Interviewer: The target is a peptidase from Pseudomonadota: MYIGLHETTDSDETEFRPALAARDGRPYVPGGIPDGSYLVDDSENPQPEFQQAVITAVEKVTHIAPADEKGEIIGSTVVAHGVIEYPLKQLGLRASITNAPYKTTTEVYPDSPRATPEQCNTAQAVAVCAAIDYALAHR

The starting design is a 90-residue minibinder: GVRVSRSFSETDDRGSFRLRLSLDDDDDDDEEFEIVINFGRSPERRERVLRNFAELLLERPDDDDDVDEDLVEIARMIAEALLSLLEQRD

A model of the two together, with the target as the first chain:
Amino acid sequence: MYIGLHETTDSDETEFRPALAARDGRPYVPGGIPDGSYLVDDSENPQPEFQQAVITAVEKVTHIAPADEKGEIIGSTVVAHGVIEYPLKQLGLRASITNAPYKTTTEVYPDSPRATPEQCNTAQAVAVCAAIDYALAHR
Amino acid sequence: GVRVSRSFSETDDRGSFRLRLSLDDDDDDDEEFEIVINFGRSPERRERVLRNFAELLLERPDDDDDVDEDLVEIARMIAEALLSLLEQRD
Repeated sequence: MYIGLHETTDSDETEFRPALAARDGRPYVPGGIPDGSYLVDDSENPQPEFQQAVITAVEKVTHIAPADEKGEIIGSTVVAHGVIEYPLKQLGLRASITNAPYKTTTEVYPDSPRATPEQCNTAQAVAVCAAIDYALAHR
Repeated sequence: GVRVSRSFSETDDRGSFRLRLSLDDDDDDDEEFEIVINFGRSPERRERVLRNFAELLLERPDDDDDVDEDLVEIARMIAEALLSLLEQRD
């Protein structure tokens, strides 16, 4: 089992993303920050029941990021409540992640007007526990 | 028979670090639990967030006997590993 705990802050949108676009020689297009928590599954080995176990625990603590008008979060199609996917091996993530039978990345937005940093920390803690509990039950 | 090992690497000034737990059970199955924490962009925020996260793992309510004892043990081991890391950096 792998879980990556990540947060996106307002400074990520104002500082990191503009610098990354400049490094790549591209114009920066603001993508916005999803207002809520969401998960990233592996599209090359999706585990939708695992993701739903984790997002169900998270939703008890903090709100889930809505899909936009295209049904997307950060340009990725929402495949289930609060879940998007990327092809992790094709993107070059390390084998210890891509070979894990259960894997997710959990995103929170601690600068949301609808949440607190403390709620986001609690959401990440319950996400880890739900992920471990699922992996133990399905070993 | 549960046997836990841990490994972690401090990555960069962005506050990422990695915990890996290996569980050996009596069935000869190796289970890998890897937690990567990418919180906090400053050393001070990172330390505060990690302490709070470890405390939350230890303070999980057990209002009845429905909680899996293996989950509680793993959560405790994660929290202790985090607190030990923070102590060593002092």

Where do they meet?

Designer: The binder's third strand pairs with the target's first, from Met1 to Leu5. Its helices cover a target helix bearing Asn121, Gln124, Val128, Ile132 and Leu136. Target Glu7, Asp12, Arg94 and Arg139 supply charges around the edges. Every structure and binding verdict here is computed, not measured.

Interviewer: The first trial makes the binder changes p.Ile37Val, p.Arg45Asn and p.Asp70Phe. What do the original residues touch on the target?

Designer: Strand residue Ile37 rests on Leu5, while Arg45 and Asp70, on separate helices, form salt bridges with Glu7 and Arg139. The variant ranks about the same. Val37 only grazes Leu5, but Asn45 hydrogen-bonds to Asn121 and Phe70 covers Ile132 and Leu136, perhaps offsetting the lost bridges. The start remains the current lead.

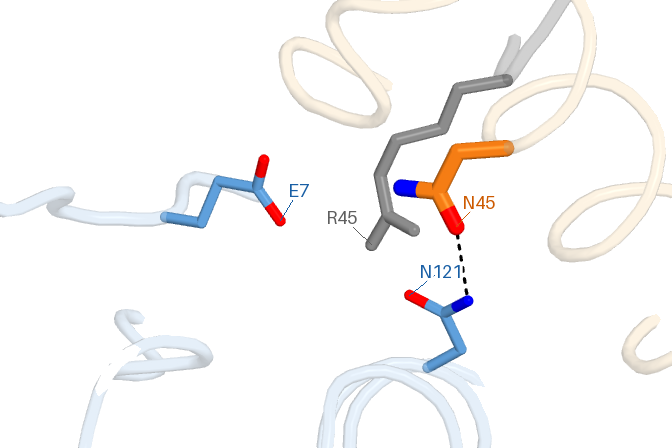
The p.Arg45Asn change near target Glu7 and Asn121, old binder overlaid on the new pose, with the old side chain gray, the new orange and target residues blue. These views use one predicted model apiece and draw its polar contacts as dashes; some don't hold up in repeat predictions, and the text doesn't count them.

Interviewer: What about p.Glu34Tyr, p.Arg41Gln and p.Leu71Ile?

Designer: Glu34 pairs with the target strand and bridges to Arg94, loop residue Arg41 bridges to Asp12, and helical Leu71 touches Cys129, Ile132 and Asp133. Predicted binding is essentially unchanged. Tyr34 keeps the backbone pairing, Gln41 hydrogen-bonds to Asp12, and Ile71 holds the same patch, so those salt bridges look replaceable.

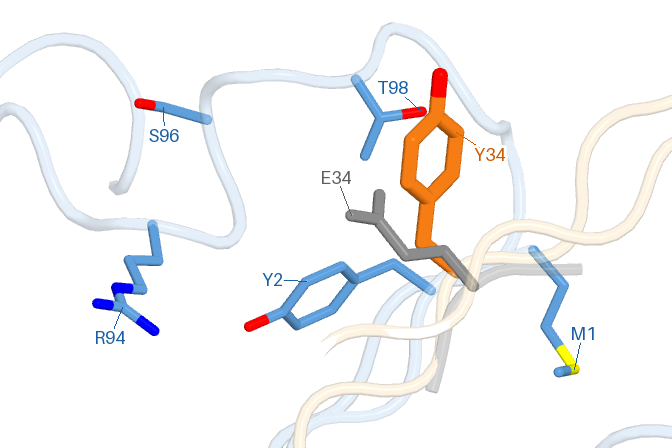
The p.Glu34Tyr change with target Met1, Tyr2, Arg94, Ser96 and Thr98.

Interviewer: Next come p.Arg18Lys, p.Ile35Val and p.Ile37Arg.

Designer: Arg18, on the second strand, lies against the like-charged target Arg94. Ile35 and Ile37 contact Ile3 and Leu5. This trial ranks worse. Lys18 stays near Arg94, Val35 adds Val128, and Arg37 reaches Glu7 and Asn121, but binder Phe39 loses Leu5, His6 and Glu7. A long, charged side chain may disturb this hydrophobic seam.

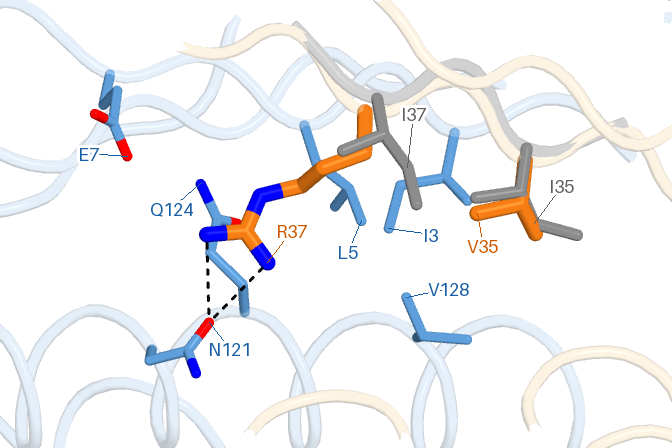
The p.Ile35Val and p.Ile37Arg changes with target Ile3, Leu5, Glu7, Asn121, Gln124 and Val128.

Interviewer: And p.Ile35Pro, p.Asp70Leu and p.Ile74Val?

Designer: Ile35 sits on target Ile3, Asp70 pairs with Arg139, and Ile74, in the second helix, meets Ile132 and Leu136. The predicted effect is negative. The pose shifts, and although Leu70 finds Leu136, Pro35 and Val74 hardly reach the target. Binder Glu32 loses its backbone bond to Met1. Proline, lacking an amide hydrogen, probably distorts the strand.

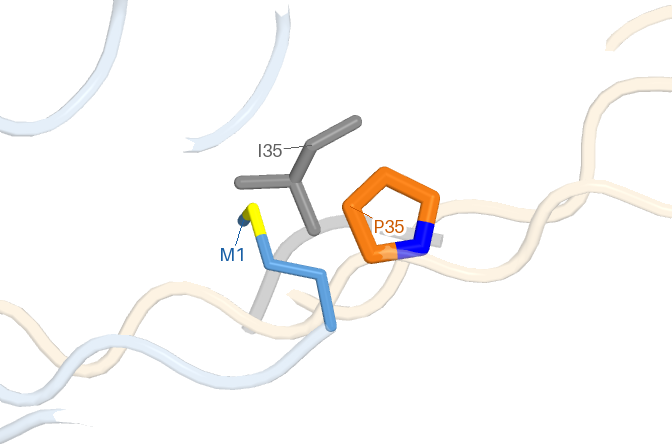
The p.Ile35Pro change near target Met1, old binder overlaid on the new pose.

Interviewer: How do p.Asn38Pro, p.Asn52Phe and p.Leu71Met fare?

Designer: Asn38 bonds to the backbone of target Leu5, Asn52 on the first helix hydrogen-bonds to Asn121, and Leu71 lies against Ile132 and its neighbors. The calculation strongly disfavors the combination. No reliable pose emerges. Proline could break the strand pairing, though the other changes may contribute.

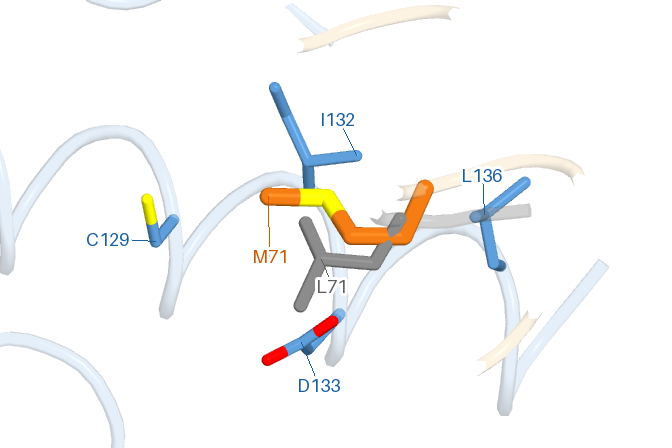
The p.Leu71Met change with target Cys129, Ile132, Asp133 and Leu136.

Interviewer: Take p.Glu31Tyr, p.Phe53Tyr and p.Ile74Lys.

Designer: Glu31, early in the pairing strand, touches target Arg139. Helical Phe53 nestles among Leu5, Gln124, Ala125 and Val128, and Ile74 covers Ile132 and Leu136. The result is a poorer predicted binder. Tyr31 bonds to the Ala135 backbone, but Tyr53 loses Val128 and Lys74 loses Ile132. Polar groups may be unwelcome on these greasy surfaces.

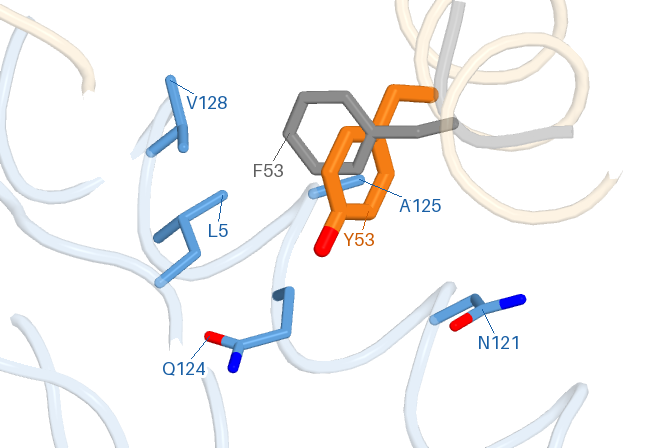
The p.Phe53Tyr change with target Leu5, Asn121, Gln124, Ala125 and Val128.

Interviewer: What happens with p.Glu34Arg, p.Ile37Ser and p.Asn38Ala?

Designer: All lie on the pairing strand, with Glu34 reaching target Arg94, Ile37 on Leu5, and Asn38 against Leu5 and His6. By the model, this variant is far less likely to bind. Its placement is uncertain, so I can only infer causes: Arg34 might repel Arg94, while serine and alanine give up packing.

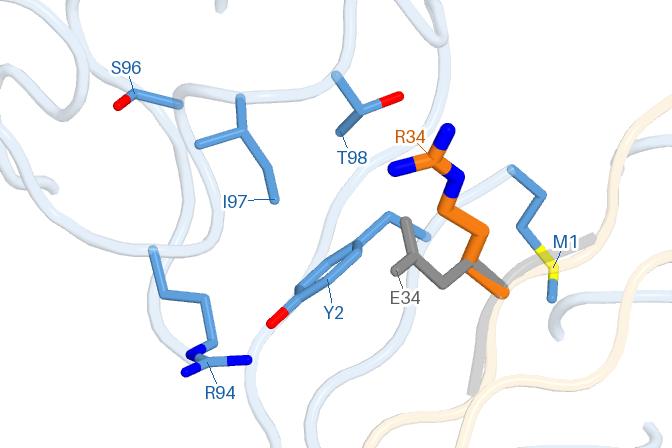
The p.Glu34Arg change with target Met1, Tyr2, Arg94, Ser96, Ile97 and Thr98.

Interviewer: Then p.Phe33Thr, p.Glu34Ser and p.Arg60Ala?

Designer: Strand residue Phe33 spans target Met1, Ile132, Ala135 and Leu136. Glu34 bonds to Met1, Ile3, Arg94 and Ser96, and loop residue Arg60 touches Cys129. The ranking barely moves. In a shifted pose, Thr33 retains Leu136, Ser34 retains Met1, and Ala60 disengages. Binder Leu23 and Ile35 pick up hydrophobic contacts, which may compensate.

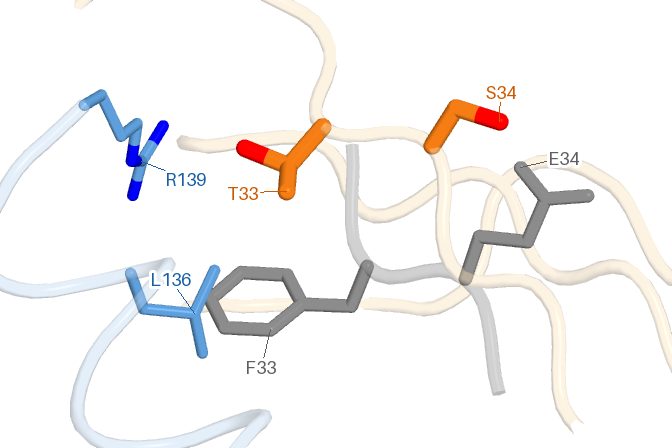
The p.Glu34Ser and p.Phe33Thr changes near target Leu136 and Arg139, old binder overlaid on the new pose.

Interviewer: Consider p.Arg18Ala, p.Arg20Asn and p.Glu32Arg.

Designer: Both arginines sit on the second strand near target Arg94, and Glu32 bonds to Met1 through its backbone. The predicted effect is neutral. Ala18 and Asn20 make no lasting contact, so the like-charge crowding apparently costs little. Arg32 keeps the Met1 bond, which needs no particular side chain.

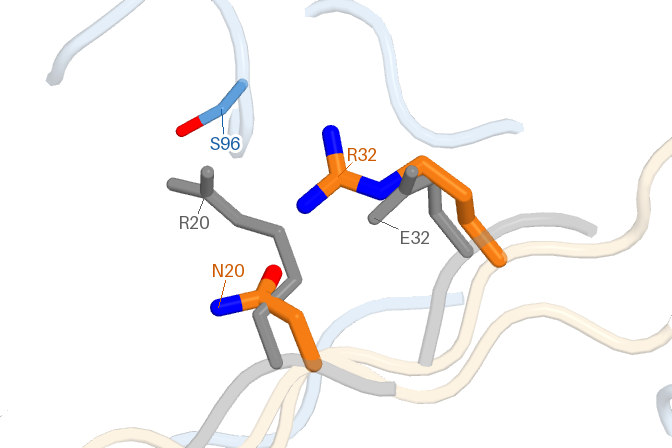
The p.Glu32Arg and p.Arg20Asn changes with target Ser96.

Interviewer: What of p.Glu31Gln, p.Arg60Glu and p.Ile74Leu?

Designer: Glu31 leans on target Arg139, Arg60 on Cys129, and Ile74 on Ile132 and Leu136. This one ranks level with the current lead. Gln31 bonds to the Ala135 backbone, Glu60 lets go, and Leu74 preserves the hydrophobic contacts, probably because it matches isoleucine in size.

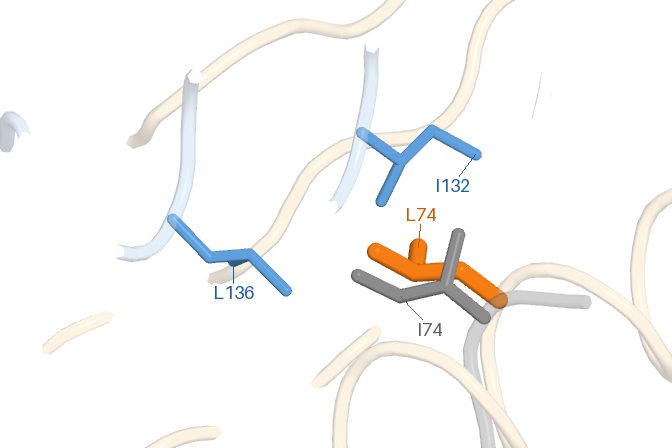
The p.Ile74Leu change with target Ile132 and Leu136.

Interviewer: Now p.Arg45His, p.Arg60Leu and p.Ile74Gly.

Designer: Arg45 pairs with target Glu7, Arg60 touches Cys129, and Ile74 covers Ile132 and Leu136. The variant ranks far worse. It has no trustworthy pose. Since other replacements at 45 and 60 are tolerated, I suspect Gly74, which removes a hydrophobic side chain and tends to destabilize helices.

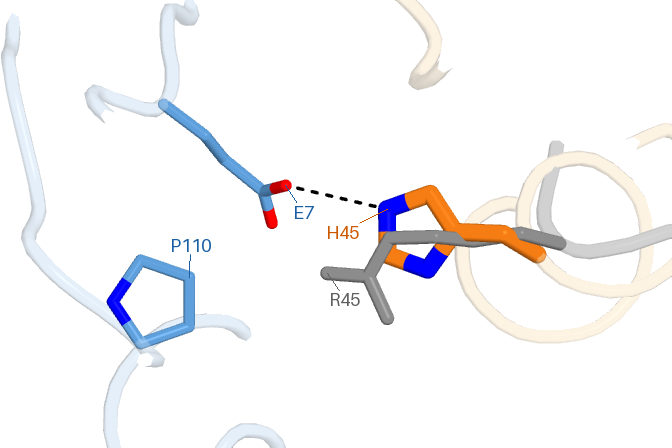
The p.Arg45His change with target Glu7 and Pro110.

Interviewer: How about p.Glu31Trp, p.Phe33His and p.Ile35Lys?

Designer: Along the pairing strand, Glu31 meets target Arg139, Phe33 the patch around Ile132, and Ile35 meets Ile3. The predicted effect is strongly negative. The model cannot place the binder with confidence. Burying a lysine against Ile3 is a plausible cause, though nothing isolates it.

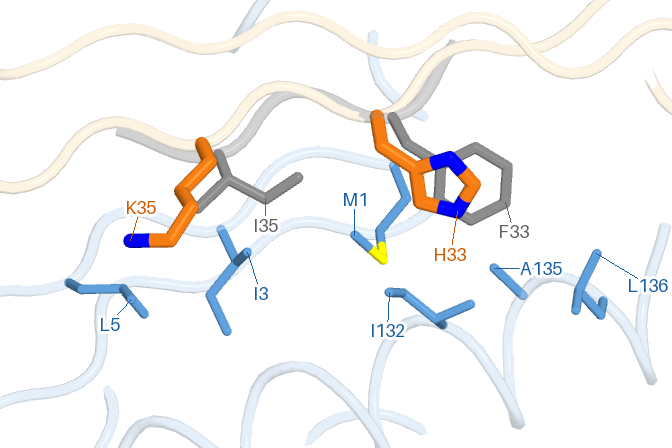
The p.Phe33His and p.Ile35Lys changes, overlaid on the earlier design's pose, with target Met1, Ile3, Leu5, Ile132, Ala135 and Leu136.

Interviewer: And p.Glu31Asp, p.Phe33Ile and p.Phe39His?

Designer: Glu31 touches target Arg139, and Phe33 the Ile132 patch. Phe39, in the loop after the strand, contacts Leu5, His6, Glu7 and Gln124. The calculation shows no real preference. Asp31 forms a salt bridge with Arg139, and His39 adds hydrogen bonds to Glu7 and Gln124. These may balance Ile33 touching only Ile132.

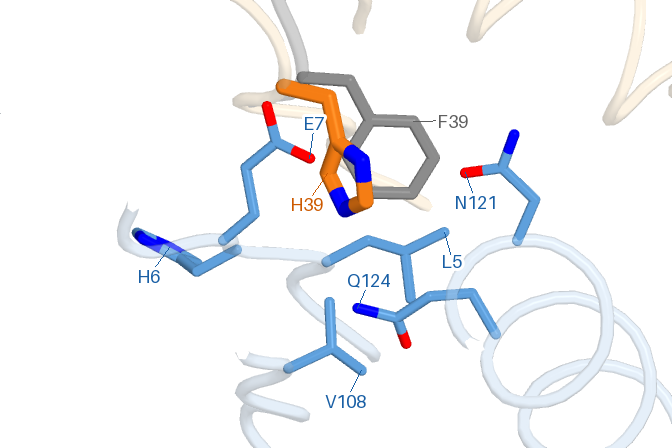
The p.Phe39His change with target Leu5, His6, Glu7, Val108, Asn121 and Gln124.

Interviewer: What follows from p.Phe39Tyr, p.Leu56Ser and p.Leu71Phe?

Designer: Phe39 lies by target Leu5 and Glu7, helical Leu56 on Asn121, Thr122 and Ala125, and Leu71 on Cys129, Ile132 and Asp133. It is a comparable predicted binder. Phe71 keeps its patch, while Tyr39 makes no stable contact and Ser56 only skims the surface. Neither Phe39 nor Leu56 seems essential.

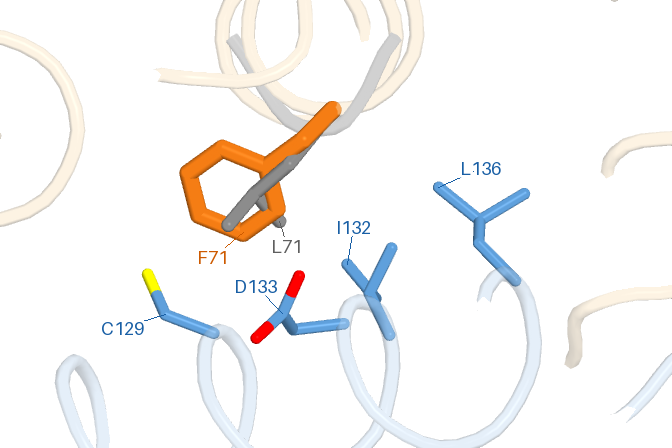
The p.Leu71Phe change with target Cys129, Ile132, Asp133 and Leu136.

Interviewer: Suppose we take p.Phe39Ile, p.Arg41Thr and p.Arg45Ala.

Designer: Phe39 packs beside target Glu7, while Arg41 and Arg45 bridge to Asp12 and Glu7. The calculation disfavors this set. The pose moves, Ile39 keeps only Leu5, Thr41 brushes Glu7, and Ala45 disengages. Either arginine can go in other trials, so losing both near this acidic patch may be the problem. The start is still the current lead.

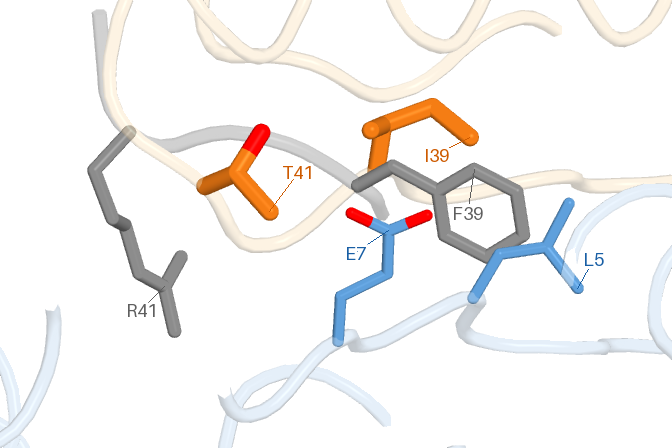
The p.Phe39Ile and p.Arg41Thr changes near target Leu5 and Glu7, old binder overlaid on the new pose.

Interviewer: What about p.Glu32Asp, p.Gly40Pro and p.Val49Lys?

Designer: The backbones of Glu32 and loop residue Gly40 bond to target Met1 and Glu7, respectively. Val49, on the first helix, scarcely reaches Asn121. This variant ranks better and becomes the current lead. Asp32 keeps Met1, and Pro40 rests on Glu7. Lys49 bridges to Glu7, lies against Asn121 and hydrogen-bonds to Gln124. Binder Arg45 gains Asp111, while Phe39 loses contacts. Lysine's reach and charge plausibly suit this polar pocket, though the credit is shared.

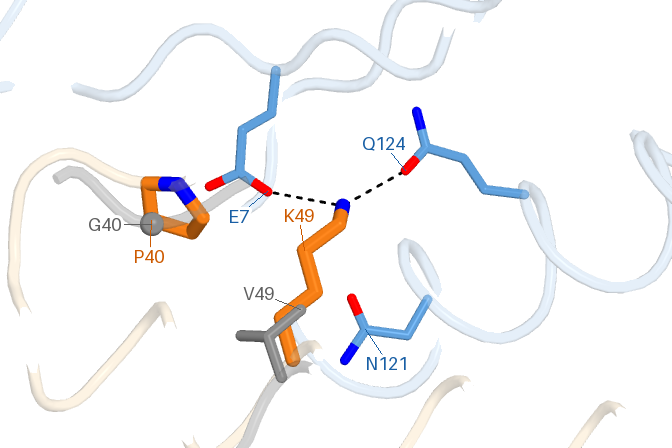
The p.Val49Lys and p.Gly40Pro changes with target Glu7, Asn121 and Gln124.

Interviewer: On that background, p.Phe33Tyr, p.Ile35Val and p.Ile74Val?

Designer: Phe33 now touches target Met1 and Ile132, Ile35 touches Ile3, and Ile74 touches Ile132 and Leu136. The model finds binding less likely, so the current lead stays. Tyr33 adds Ala135 and Leu136, and Val35 adds Val128, while Val74 loses Leu136. The contacts alone don't explain the decline, but the smaller valines may pack less snugly.

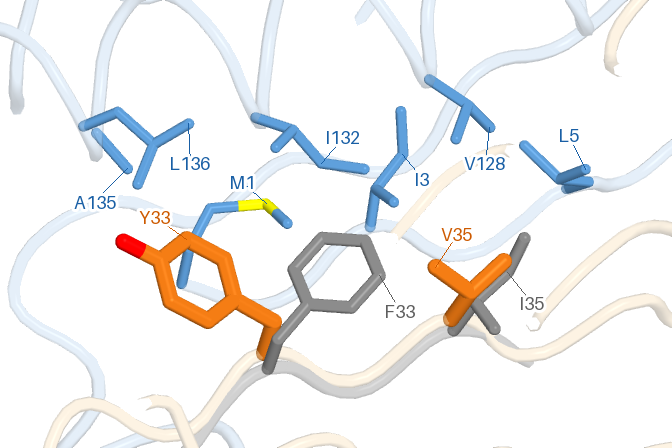
The p.Phe33Tyr and p.Ile35Val changes with target Met1, Ile3, Leu5, Val128, Ile132, Ala135 and Leu136.

Interviewer: And p.Asn52Gln, p.Phe53Met and p.Ile74Leu?

Designer: Asn52 bonds to target Asn121, Phe53 sits among Leu5, Gln124, Ala125 and Val128, and Ile74 meets Ile132 and Leu136. The predicted effect is positive, and these changes are kept. Gln52 holds Asn121 and reaches Glu118. Met53 gives up Val128, and Leu74 retains only Ile132. Binder Arg14 gains bonds to Glu7 and Asp12. Longer glutamine and flexible methionine may let the helix settle better, but neither is tested alone.

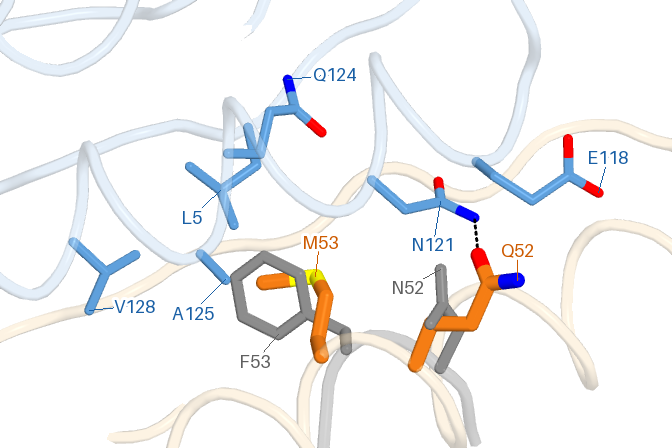
The p.Phe53Met and p.Asn52Gln changes with target Leu5, Glu118, Asn121, Gln124, Ala125 and Val128.

Interviewer: Which design is best overall?

Designer: That one, carrying p.Glu32Asp, p.Gly40Pro, p.Val49Lys, p.Asn52Gln, p.Phe53Met and p.Ile74Leu. It ranks far better than the start, with a confidently predicted interface.

Its sequence is: GVRVSRSFSETDDRGSFRLRLSLDDDDDDDEDFEIVINFPRSPERRERKLRQMAELLLERPDDDDDVDEDLVELARMIAEALLSLLEQRD

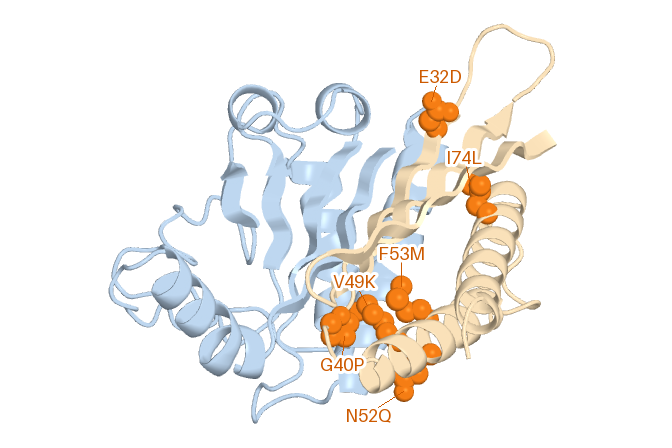
The final complex, target pale blue and binder pale orange, with side chains that differ from the start as orange spheres.

Interviewer: So what does this target want?

Designer: The predictions favor an intact binder strand from 32 to 38, pairing with target Met1, Ile3 and Leu5. They favor isoleucine at 35, a branched hydrophobe at 37 and asparagine at 38. Over the target helix, they prefer nonpolar side chains: methionine or phenylalanine at 53, a sizable hydrophobe at 71, and leucine or isoleucine at 74. At the polar end, they favor lysine at 49 and glutamine at 52, with arginines near the target's Asp12 and Asp111. Binder positions 18, 20 and 60 look forgiving.

Since the changes come in groups, the warnings are inferences too. The predictions argue against proline in the pairing strand, positive charge at 34, 35, 37 or 74, shrinking 35 or 74, and removing the arginines at 41 and 45 together.